# Reshaping a minibinder against a DUF4879 protein

The starting design is a 69-residue helical minibinder, and it has no convincingly predicted way of sitting on its target, a DUF4879 domain-containing protein from Campylobacterales. All structures and binding effects described here are computed, and none is measured in a laboratory.

Target sequence: MANFDKALEAMKKAYEANKNNNKAMKAPAPAVYYVAVLGVVSEQGGREELAENQTATNNDHGGNPFVVHTLVLGYGGGSNDRAKFAGNEAVQLSSEGMDYTGDNIIDGWYDIWDISKPANSSGTFEFTSRSINAPGNSMSTSIQIR

Starting binder: MKFSKFEIRFLYYYFKDTIEEYEMGLGVTEKDVRETFDYLTSKFNEEEKELFYEFLEKDGYGDILKKLL

Backbone model:
Amino acid sequence: MANFDKALEAMKKAYEANKNNNKAMKAPAPAVYYVAVLGVVSEQGGREELAENQTATNNDHGGNPFVVHTLVLGYGGGSNDRAKFAGNEAVQLSSEGMDYTGDNIIDGWYDIWDISKPANSSGTFEFTSRSINAPGNSMSTSIQIR
Amino acid sequence: MKFSKFEIRFLYYYFKDTIEEYEMGLGVTEKDVRETFDYLTSKFNEEEKELFYEFLEKDGYGDILKKLL
């Protein structure tokens, strides 16, 4: 719960810092400007919400289900997002566009990643989102899942 | 009012993600959905609740909302 509030504040800060950039005024949605790992849900560790800049989970995770939630702000999402866990490609279960301003233009993406296969209980989770409207522009983040 | 319309929409998408996890069987229970709903709405005044509920209804979660209320 406290991590949720801190994650919300970090996401709002990133949005506010970027909304006054002129690139949002030239395109329906800006290039990717913020990525985060929001949480982990697993059979062994339950549901854990992550704070901004948290470098490792507090809970030990593993089993099946074993999923990770990621956030993108900007014009990424879907096939422009990739994740790895312990060196293996994660399976994208969903990628849902978000319209925070209500103008029918997607502002960001929530993704859900299955990392239950191969059967690893710990390792580095790496997430990368590539901008649709600025090819070659991408942002990455990582976290150690225990 | 503590929350702008933008902030309520942000919290709505977070709750929507929780509903999706429950519906997909990803380790999230009906109890988790209720606890998340109660936690988020406990932060809202009546105007903020109405807006949050409006977002849920517009996206087709009216039946879930009825169960939670």
């Amino acid at each position: 719960m406290a991590n949720f509030d801190k994650a919300l504040e970090a996401m709002k800060k990133a949005y506010e810092a970027n909304k006054n950039n002129n690139k949002a005024m030239k395109a329906p949605a800006p290039a990717v400007y913020y990525v985060a790992v929001l949480g982990v849900v697993s059979e062994q560790g339950g549901r854990e919400e992550l704070a901004e800049n948290q470098t490792a989970t507090n809970n030990d995770h593993g089993g099946n289900p074993f999923v990770v939630h990621t956030l993108v702000l900007g014009y990424g999402g879907g096939s422009n997002d990739r994740a790895k866990f312990a060196g293996n490609e994660a399976v994208q279960l969903s990628s849902e566009g978000m319209d925070y301003t209500g103008d029918n233009i997607i502002d960001g993406w929530y993704d859900i990643w299955d990392i239950s296969k191969p059967a690893n209980s710990s390792g580095t989770f790496e997430f990368t989102s590539r901008s649709i409207n600025a090819p070659g522009n991408s942002m990455s983040t990582s976290i150690q899942i225990r | 009012m503590k929350f702008s319309k933008f902030e309520i929409r942000f919290l709505y998408y977070y709750f929507k993600d929780t509903i999706e996890e429950y519906e997909m069987g990803l380790g999230v229970t009906e109890k988790d959905v209720r606890e998340t709903f109660d936690y988020l709405t406990s932060k809202f005044n009546e105007e903020e609740k109405e807006l949050f509920y409006e977002f849920l209804e517009k996206d087709g979660y009216g039946d879930i909302l009825k169960k939670l209320l």

Each design is made from the best one so far, called the reference, and compared with it. Substituted residues always belong to the binder.

The first design changes Asp17 to His and Glu20 to Met, both in the first helix, where the uncertain starting pose leaves the old contacts unknown. This variant is predicted to bind more strongly than the start, and it becomes the reference. His17 hydrogen-bonds to the target's Glu96 and rests against it and Tyr110, while Met20 only grazes Glu96. Removing two negative charges near a glutamate probably eases repulsion, though neither substitution can be credited alone.

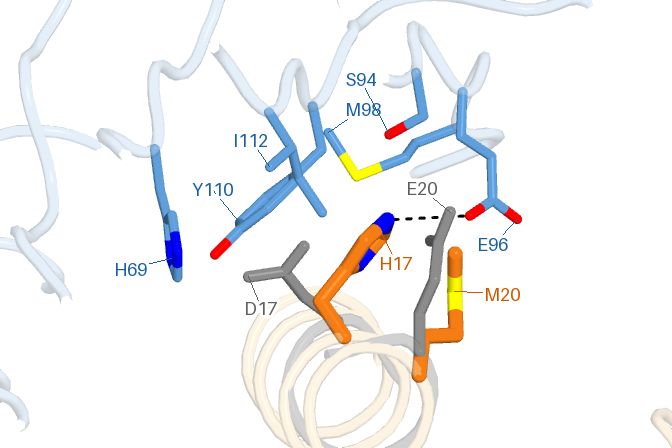
Asp17 to His and Glu20 to Met, with old side chains in gray, new ones in orange, and target residues including Glu96 and Tyr110 in blue. Dashes in these pictures mark polar contacts in a single prediction; the text counts only contacts that most of the models share.

In the second helix, Thr36 to Val replaces a residue that hydrogen-bonds to the target's Arg47. In this model, the binder appears no better or worse at binding, and the reference keeps threonine. Valine is similar in size but has no hydroxyl, and it makes no lasting contact with the target, suggesting that this hydrogen bond contributes little.

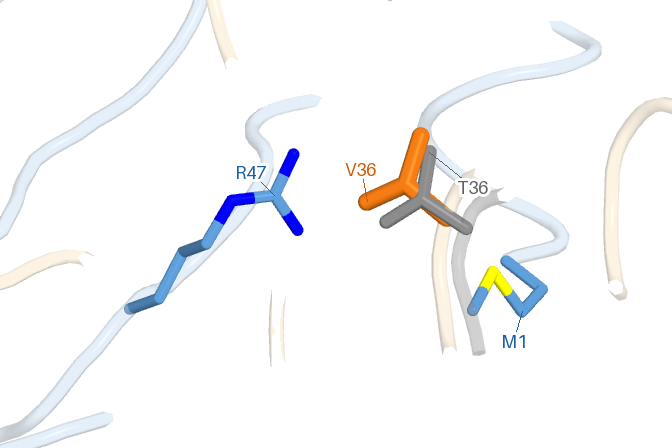
Thr36 to Val beside the target's Met1 and Arg47.

Arg9 to Glu comes paired with Leu26 to Val. Arg9, in the first helix, lies against the target's Tyr100 and Gly102, while Leu26, in the following loop, touches the target's Val67 and Leu93. The variant shows poorer predicted binding and is dropped. It can no longer be placed reliably, so contacts cannot tell us whether the reversed charge or the shorter side chain is responsible.

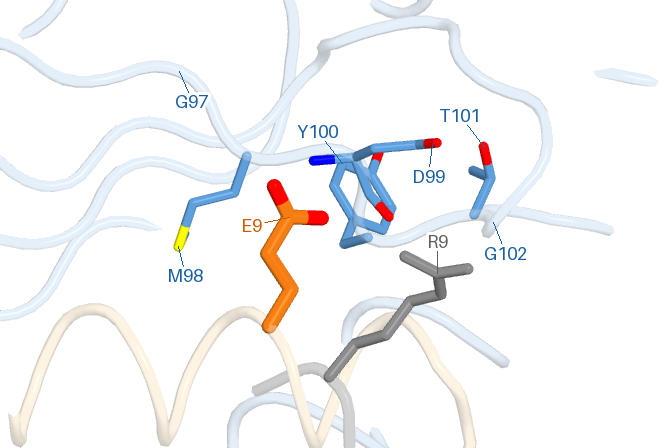
Arg9 to Glu by the target's Asp99, Tyr100 and Gly102.

Phe6 to Leu and Glu21 to Met alter opposite ends of the first helix. Phe6 leans on the target's Tyr15 and Tyr100, and Glu21 hydrogen-bonds to its His69. In silico, affinity improves greatly, and both substitutions enter the reference. Leu6 keeps both tyrosines and adds the target's Met11 and Thr101, while Met21 settles against its His69 and Ile112. The binder's His17 also shifts from the target's Glu96 to Ile112. Methionine plausibly suits this partly hydrophobic strand surface better than a carboxylate does, but the gain belongs to the pair.

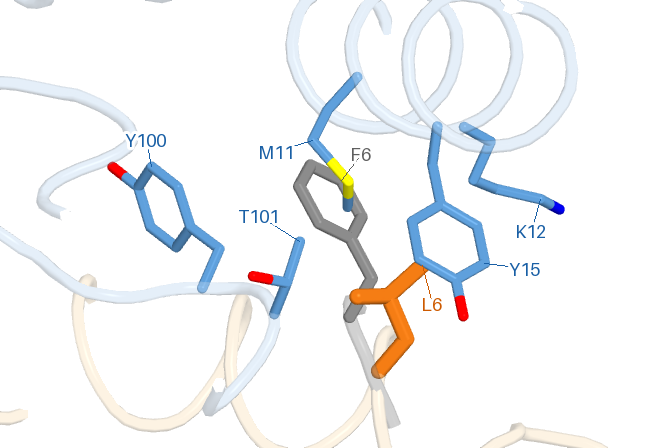
Phe6 to Leu among the target's Met11, Tyr15, Tyr100 and Thr101.

The next design combines Leu6 to Phe with Thr18 to Gln, also in the first helix. Leu6 has the contacts just described, and Thr18 hydrogen-bonds to the target's Arg47. Carrying both, the binder is about unchanged in predicted binding, so the reference stands. Gln18 preserves the hydrogen bond, and Phe6 loses the target's Thr101. This hints that Met21 drove much of the previous gain, although Gln18 could be masking a cost of phenylalanine.

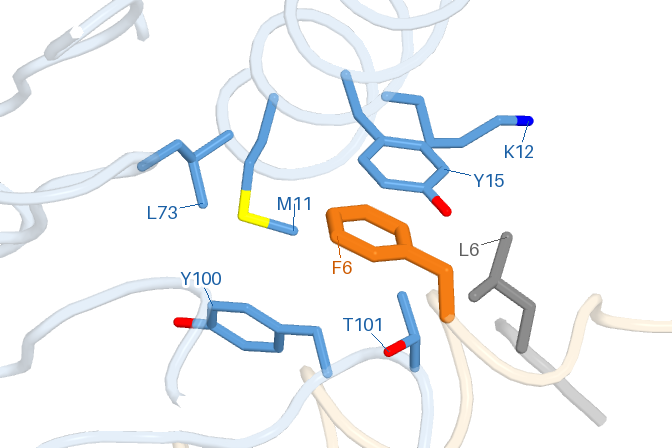
Leu6 to Phe near the target's Met11, Tyr15 and Tyr100.

Midway along the first helix, Tyr14 to Val replaces a side chain that touches the target's Met1 and Phe4 and hydrogen-bonds to its Glu49. The variant is expected to bind more weakly than the reference and is set aside. Of those partners, Val14 reaches only Phe4. Tyrosine probably matters for both its broad ring and the hydroxyl at its tip, and valine is also less comfortable in a helix.

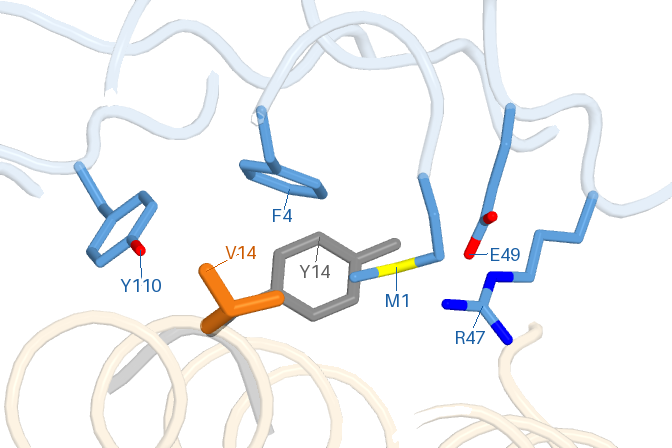
Tyr14 to Val with the target's Met1, Phe4 and Glu49.

Leu6 to Phe now appears with Tyr13 to Trp. Leu6 sits between a target helix and the loop bearing Tyr100. Tyr13, two turns along, lies against the target's Met98, Asp99 and Tyr100 and hydrogen-bonds to the Asp99 backbone. In this model, the pair leaves the binder worse at binding, and neither is kept. Trp13 retains only Met98, while Phe6 trades the target's Met11 and Thr101 for Lys12. The bulkier tryptophan may fit the loop poorly, though its effect is not isolated.

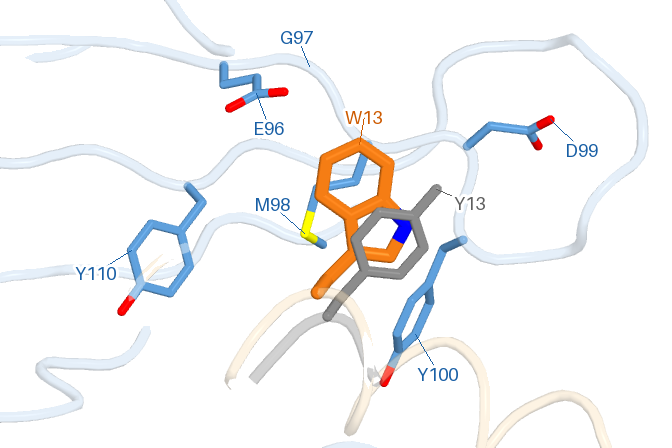
Tyr13 to Trp alongside the target's Met98, Asp99 and Tyr100.

Leu26 to Arg and Asp32 to Trp change the loop and the second helix. Leu26 nestles among the target's Val67, Leu93 and Ile112, and Asp32 touches its Arg47. The variant shows far poorer computed binding and is discarded. With no dependable pose, there are no new contacts to read. A charge forced onto a hydrophobic patch is a likely cause, and losing an acid beside Arg47 could add to it.

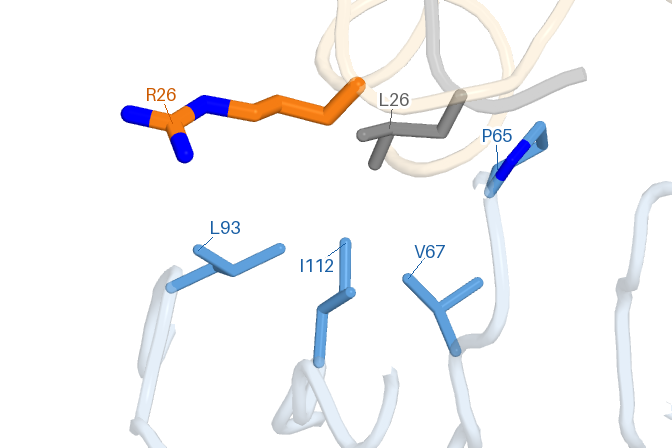
Leu26 to Arg at the target's Val67, Leu93 and Ile112.

Met20 to Arg changes a first-helix residue that now rests against the target's Glu96. In silico, affinity rises sharply, and this design becomes the reference. Arg20 keeps that contact and adds a salt bridge to Glu96. Elsewhere, the binder's Val28 meets the target's Arg47, and the binder's Tyr39 hydrogen-bonds to the target backbone at Ala2. Since the substitution comes alone, it earns the credit, most likely through charge pairing.

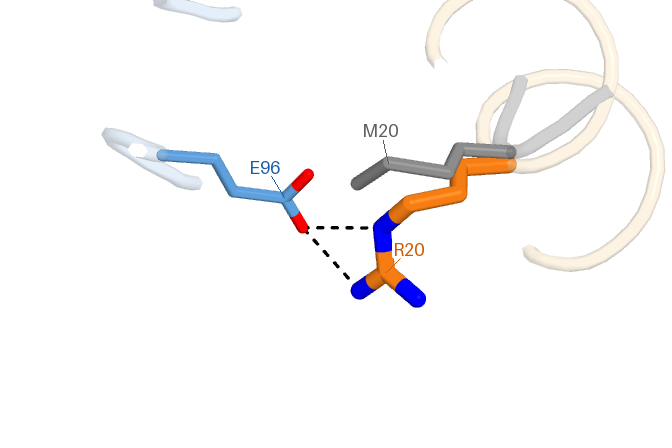
Met20 to Arg next to the target's Glu96.

Met21 to Asp and Thr36 to Glu put an acid in each of the first two helices. Met21 covers the target's His69 and Ile112, and Thr36 hydrogen-bonds to its Arg47. Carrying these, the binder is severely impaired in predicted binding, and the reference stays. Asp21 hydrogen-bonds to His69 but loses Ile112. Glu36 forms a salt bridge with Arg47, yet also sits close to the target's Glu49. Lost hydrophobic contact and repulsion between acids may both outweigh the new bonds.

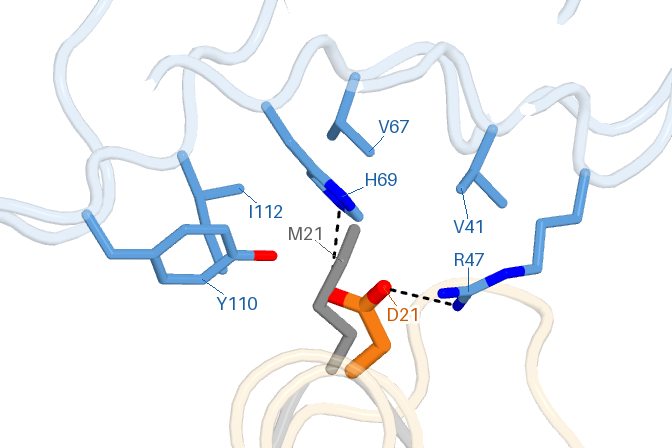
Met21 to Asp near the target's His69 and Ile112.

Leu6 to Tyr is tried with Glu35 to Leu. In the current reference, Leu6 contacts the target's Met11, Tyr100 and Thr101, while Glu35, in the second helix, just brushes its Met1. This variant is predicted to bind more weakly, and it is not adopted. Tyr6 exchanges Met11 for the target's Tyr15, and Leu35 finds no stable partner. The ring may be too large to sit where leucine does, though either substitution could carry the cost.

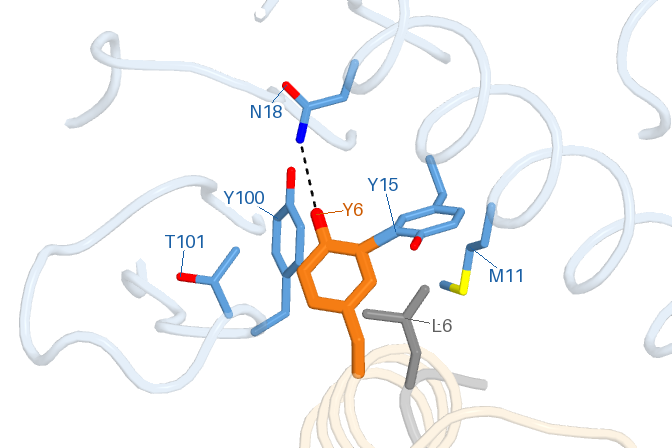
Leu6 to Tyr among the target's Met11, Tyr15, Tyr100 and Thr101.

Another design joins Met21 to Phe with Tyr39 to Val. Met21 lies on the target's His69 and Ile112, while Tyr39, in the second helix, touches its Met1 and bonds to the Ala2 backbone. In this model, the binder appears much worse at binding, so both are dropped. Phe21 adds the target's Val41 and Val67, but the binder's Met24 and Val28 lose contacts, and Val39 hardly reaches Met1. The ring may crowd out its neighbours while valine gives up a hold on the target's N-terminus.

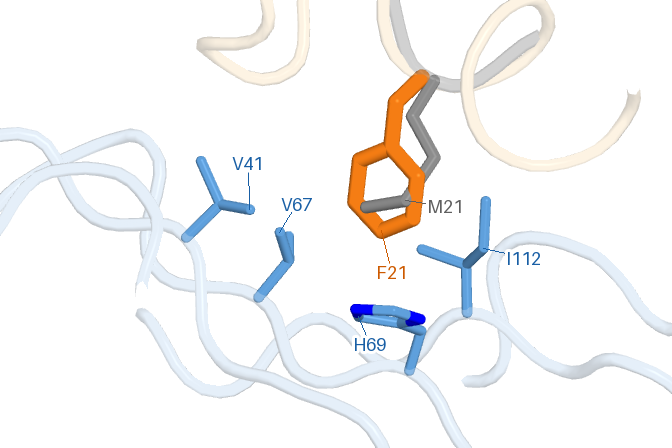
Met21 to Phe against the target's Val41, Val67, His69 and Ile112.

Tyr14 to Trp and Leu26 to Tyr enlarge two interface residues. Tyr14 now touches the target's Phe4 and Tyr110 and hydrogen-bonds to its Arg47 and Glu49, while Leu26 occupies its hydrophobic patch. The variant shows much poorer predicted binding and is rejected. Trp14 meets the target's Phe4, Ala7 and Leu38 but makes no hydrogen bonds to the target, and Tyr26 loses the target's Val67. Extra bulk seems a poor replacement for the original fit.

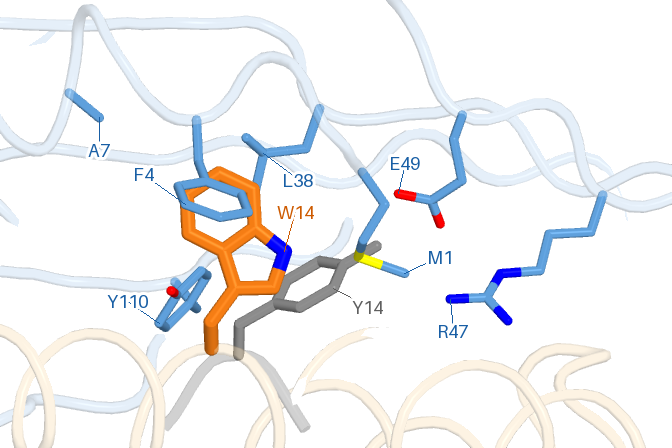
Tyr14 to Trp with the target's Phe4, Ala7, Leu38, Arg47 and Glu49.

Phe10 to Trp alters a first-helix residue surrounded by the target's Phe4, Leu8, Met11, Leu71 and Tyr100. In silico, affinity declines, and the reference keeps phenylalanine. Trp10 gains the target's Lys12 and Tyr15 and a hydrogen bond to the Tyr100 backbone, but loses Phe4 and Leu71. The larger ring apparently cannot sit as deep in this hydrophobic pocket, and the new bond does not compensate.

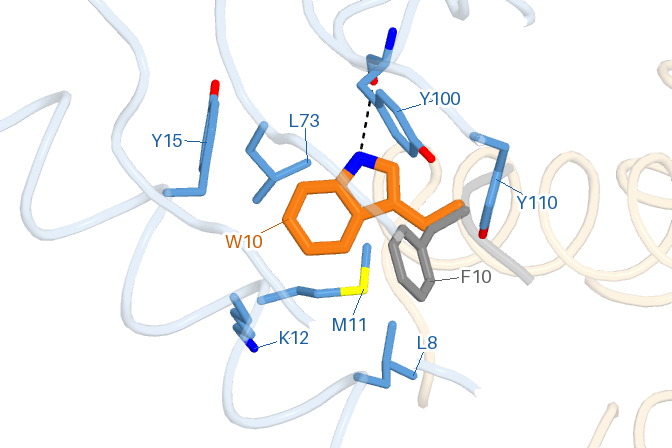
Phe10 to Trp among the target's Leu8, Met11, Lys12, Tyr15 and Tyr100.

Leu6 to Met and Leu11 to Ile swap hydrophobic residues in the first helix. Leu6 contacts the target's Met11, Tyr100 and Thr101, and the binder's Leu11 touches the target's Phe4. With these substitutions, the binder is impaired in modelled binding, and neither goes forward. Met6 holds only the target's Tyr15 and Tyr100, while Ile11 adds its Leu8. The binder's Phe10 loses the target's Phe4 and Leu71, so reshaping its neighbours may unseat it.

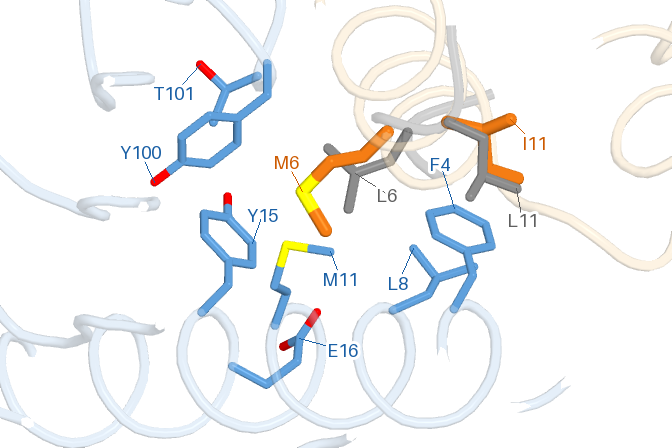
Leu6 to Met and Leu11 to Ile by the target's Phe4, Leu8, Tyr15 and Tyr100.

Arg9 to Met and Phe10 to Tyr change adjacent positions. Arg9 lies along the target's Tyr100 and hydrogen-bonds to its backbone, while Phe10 fills the pocket. The variant is expected to bind far more weakly and is set aside. Met9 keeps the contact without the hydrogen bond. Tyr10 bonds to the target's Tyr110 but loses its Phe4 and Tyr100. Accommodating a hydroxyl may pull the ring out of position, compounding the loss at position 9.

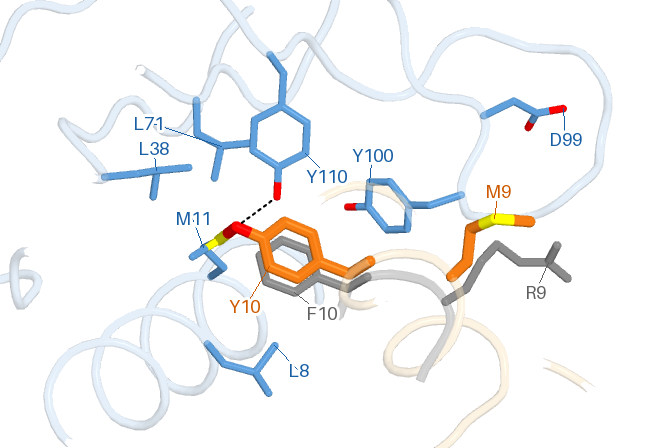
Phe10 to Tyr and Arg9 to Met near the target's Leu71, Tyr100 and Tyr110.

Tyr13 to Gln replaces the first-helix ring that touches the target's Met98 and Asp99 and bonds to the Asp99 backbone. In this model, binding appears neither better nor worse, and the reference is retained. Gln13 touches only Met98, suggesting that the backbone bond is dispensable. Tryptophan lost that bond too, so the earlier decline more likely reflects its bulk or the accompanying Phe6.

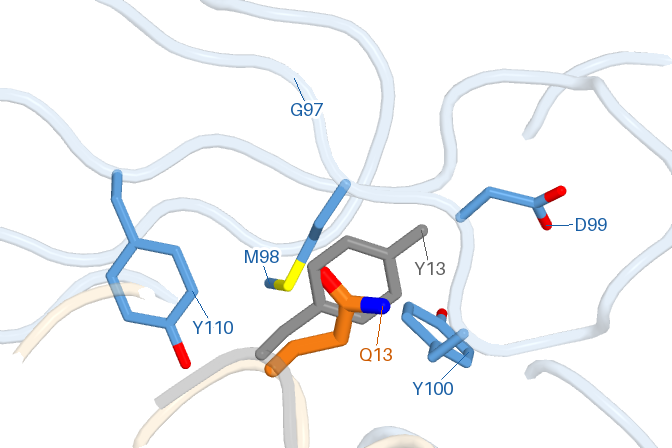
Tyr13 to Gln beside the target's Met98, Asp99 and Tyr100.

Phe10 to Leu and Tyr14 to Leu replace two rings a turn apart, one in the hydrophobic pocket and one reaching the target's Arg47 and Glu49. The variant shows far poorer predicted binding and is not kept. Leu10 loses the target's Phe4 and Leu71, while Leu14 touches only Phe4. Leucine probably lacks the reach for the first site, and its side chain cannot hydrogen-bond at the second.

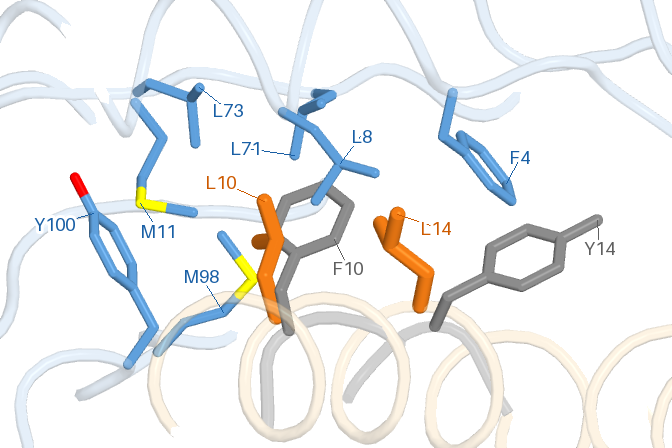
Phe10 to Leu and Tyr14 to Leu with the target's Phe4, Leu8, Met11 and Leu71.

The best design overall is the reference established by Met20 to Arg. Relative to the start, it carries Phe6 to Leu, Asp17 to His, Glu20 to Arg and Glu21 to Met. It is predicted to bind far better, through a confidently modelled interface.

Final binder: MKFSKLEIRFLYYYFKHTIRMYEMGLGVTEKDVRETFDYLTSKFNEEEKELFYEFLEKDGYGDILKKLL

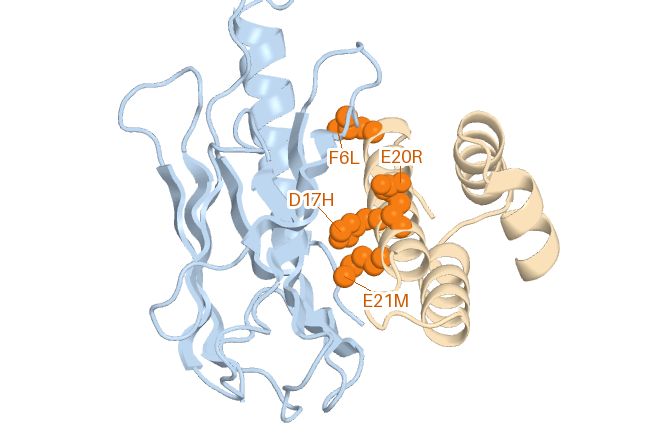
The final complex, with the target in pale blue, the binder in pale orange and side chains that differ from the start as orange spheres.

The predictions favor a binder whose first helix carries most of the interface. Phe10 fills the pocket lined by the target's Phe4, Leu8, Met11, Leu71 and Tyr100, and Tyr14 combines ring contacts with hydrogen bonds to the target's Arg47 and Glu49. Every design replacing either residue fares worse. Leucine suits position 6, though phenylalanine is tolerated in one combination.

Along the target's strands, the predictions favor histidine at binder position 17, now hydrogen-bonded to the target's His69, and a positive charge at position 20, facing its Glu96. Nonaromatic hydrophobic side chains, methionine at 21 and leucine at 26, suit the surface around the target's Ile112. Binder positions 13, 18 and 36 appear more forgiving of modest changes.

The things to avoid, inferred largely from paired substitutions, are acids at binder positions 17, 20 and 21 or close to the target's Glu49, a charge at 26, and bulkier rings where a side chain already fits. On this target, a new hydrogen bond or salt bridge seems to help when it adds to the existing hydrophobic fit, and seldom when it displaces that fit.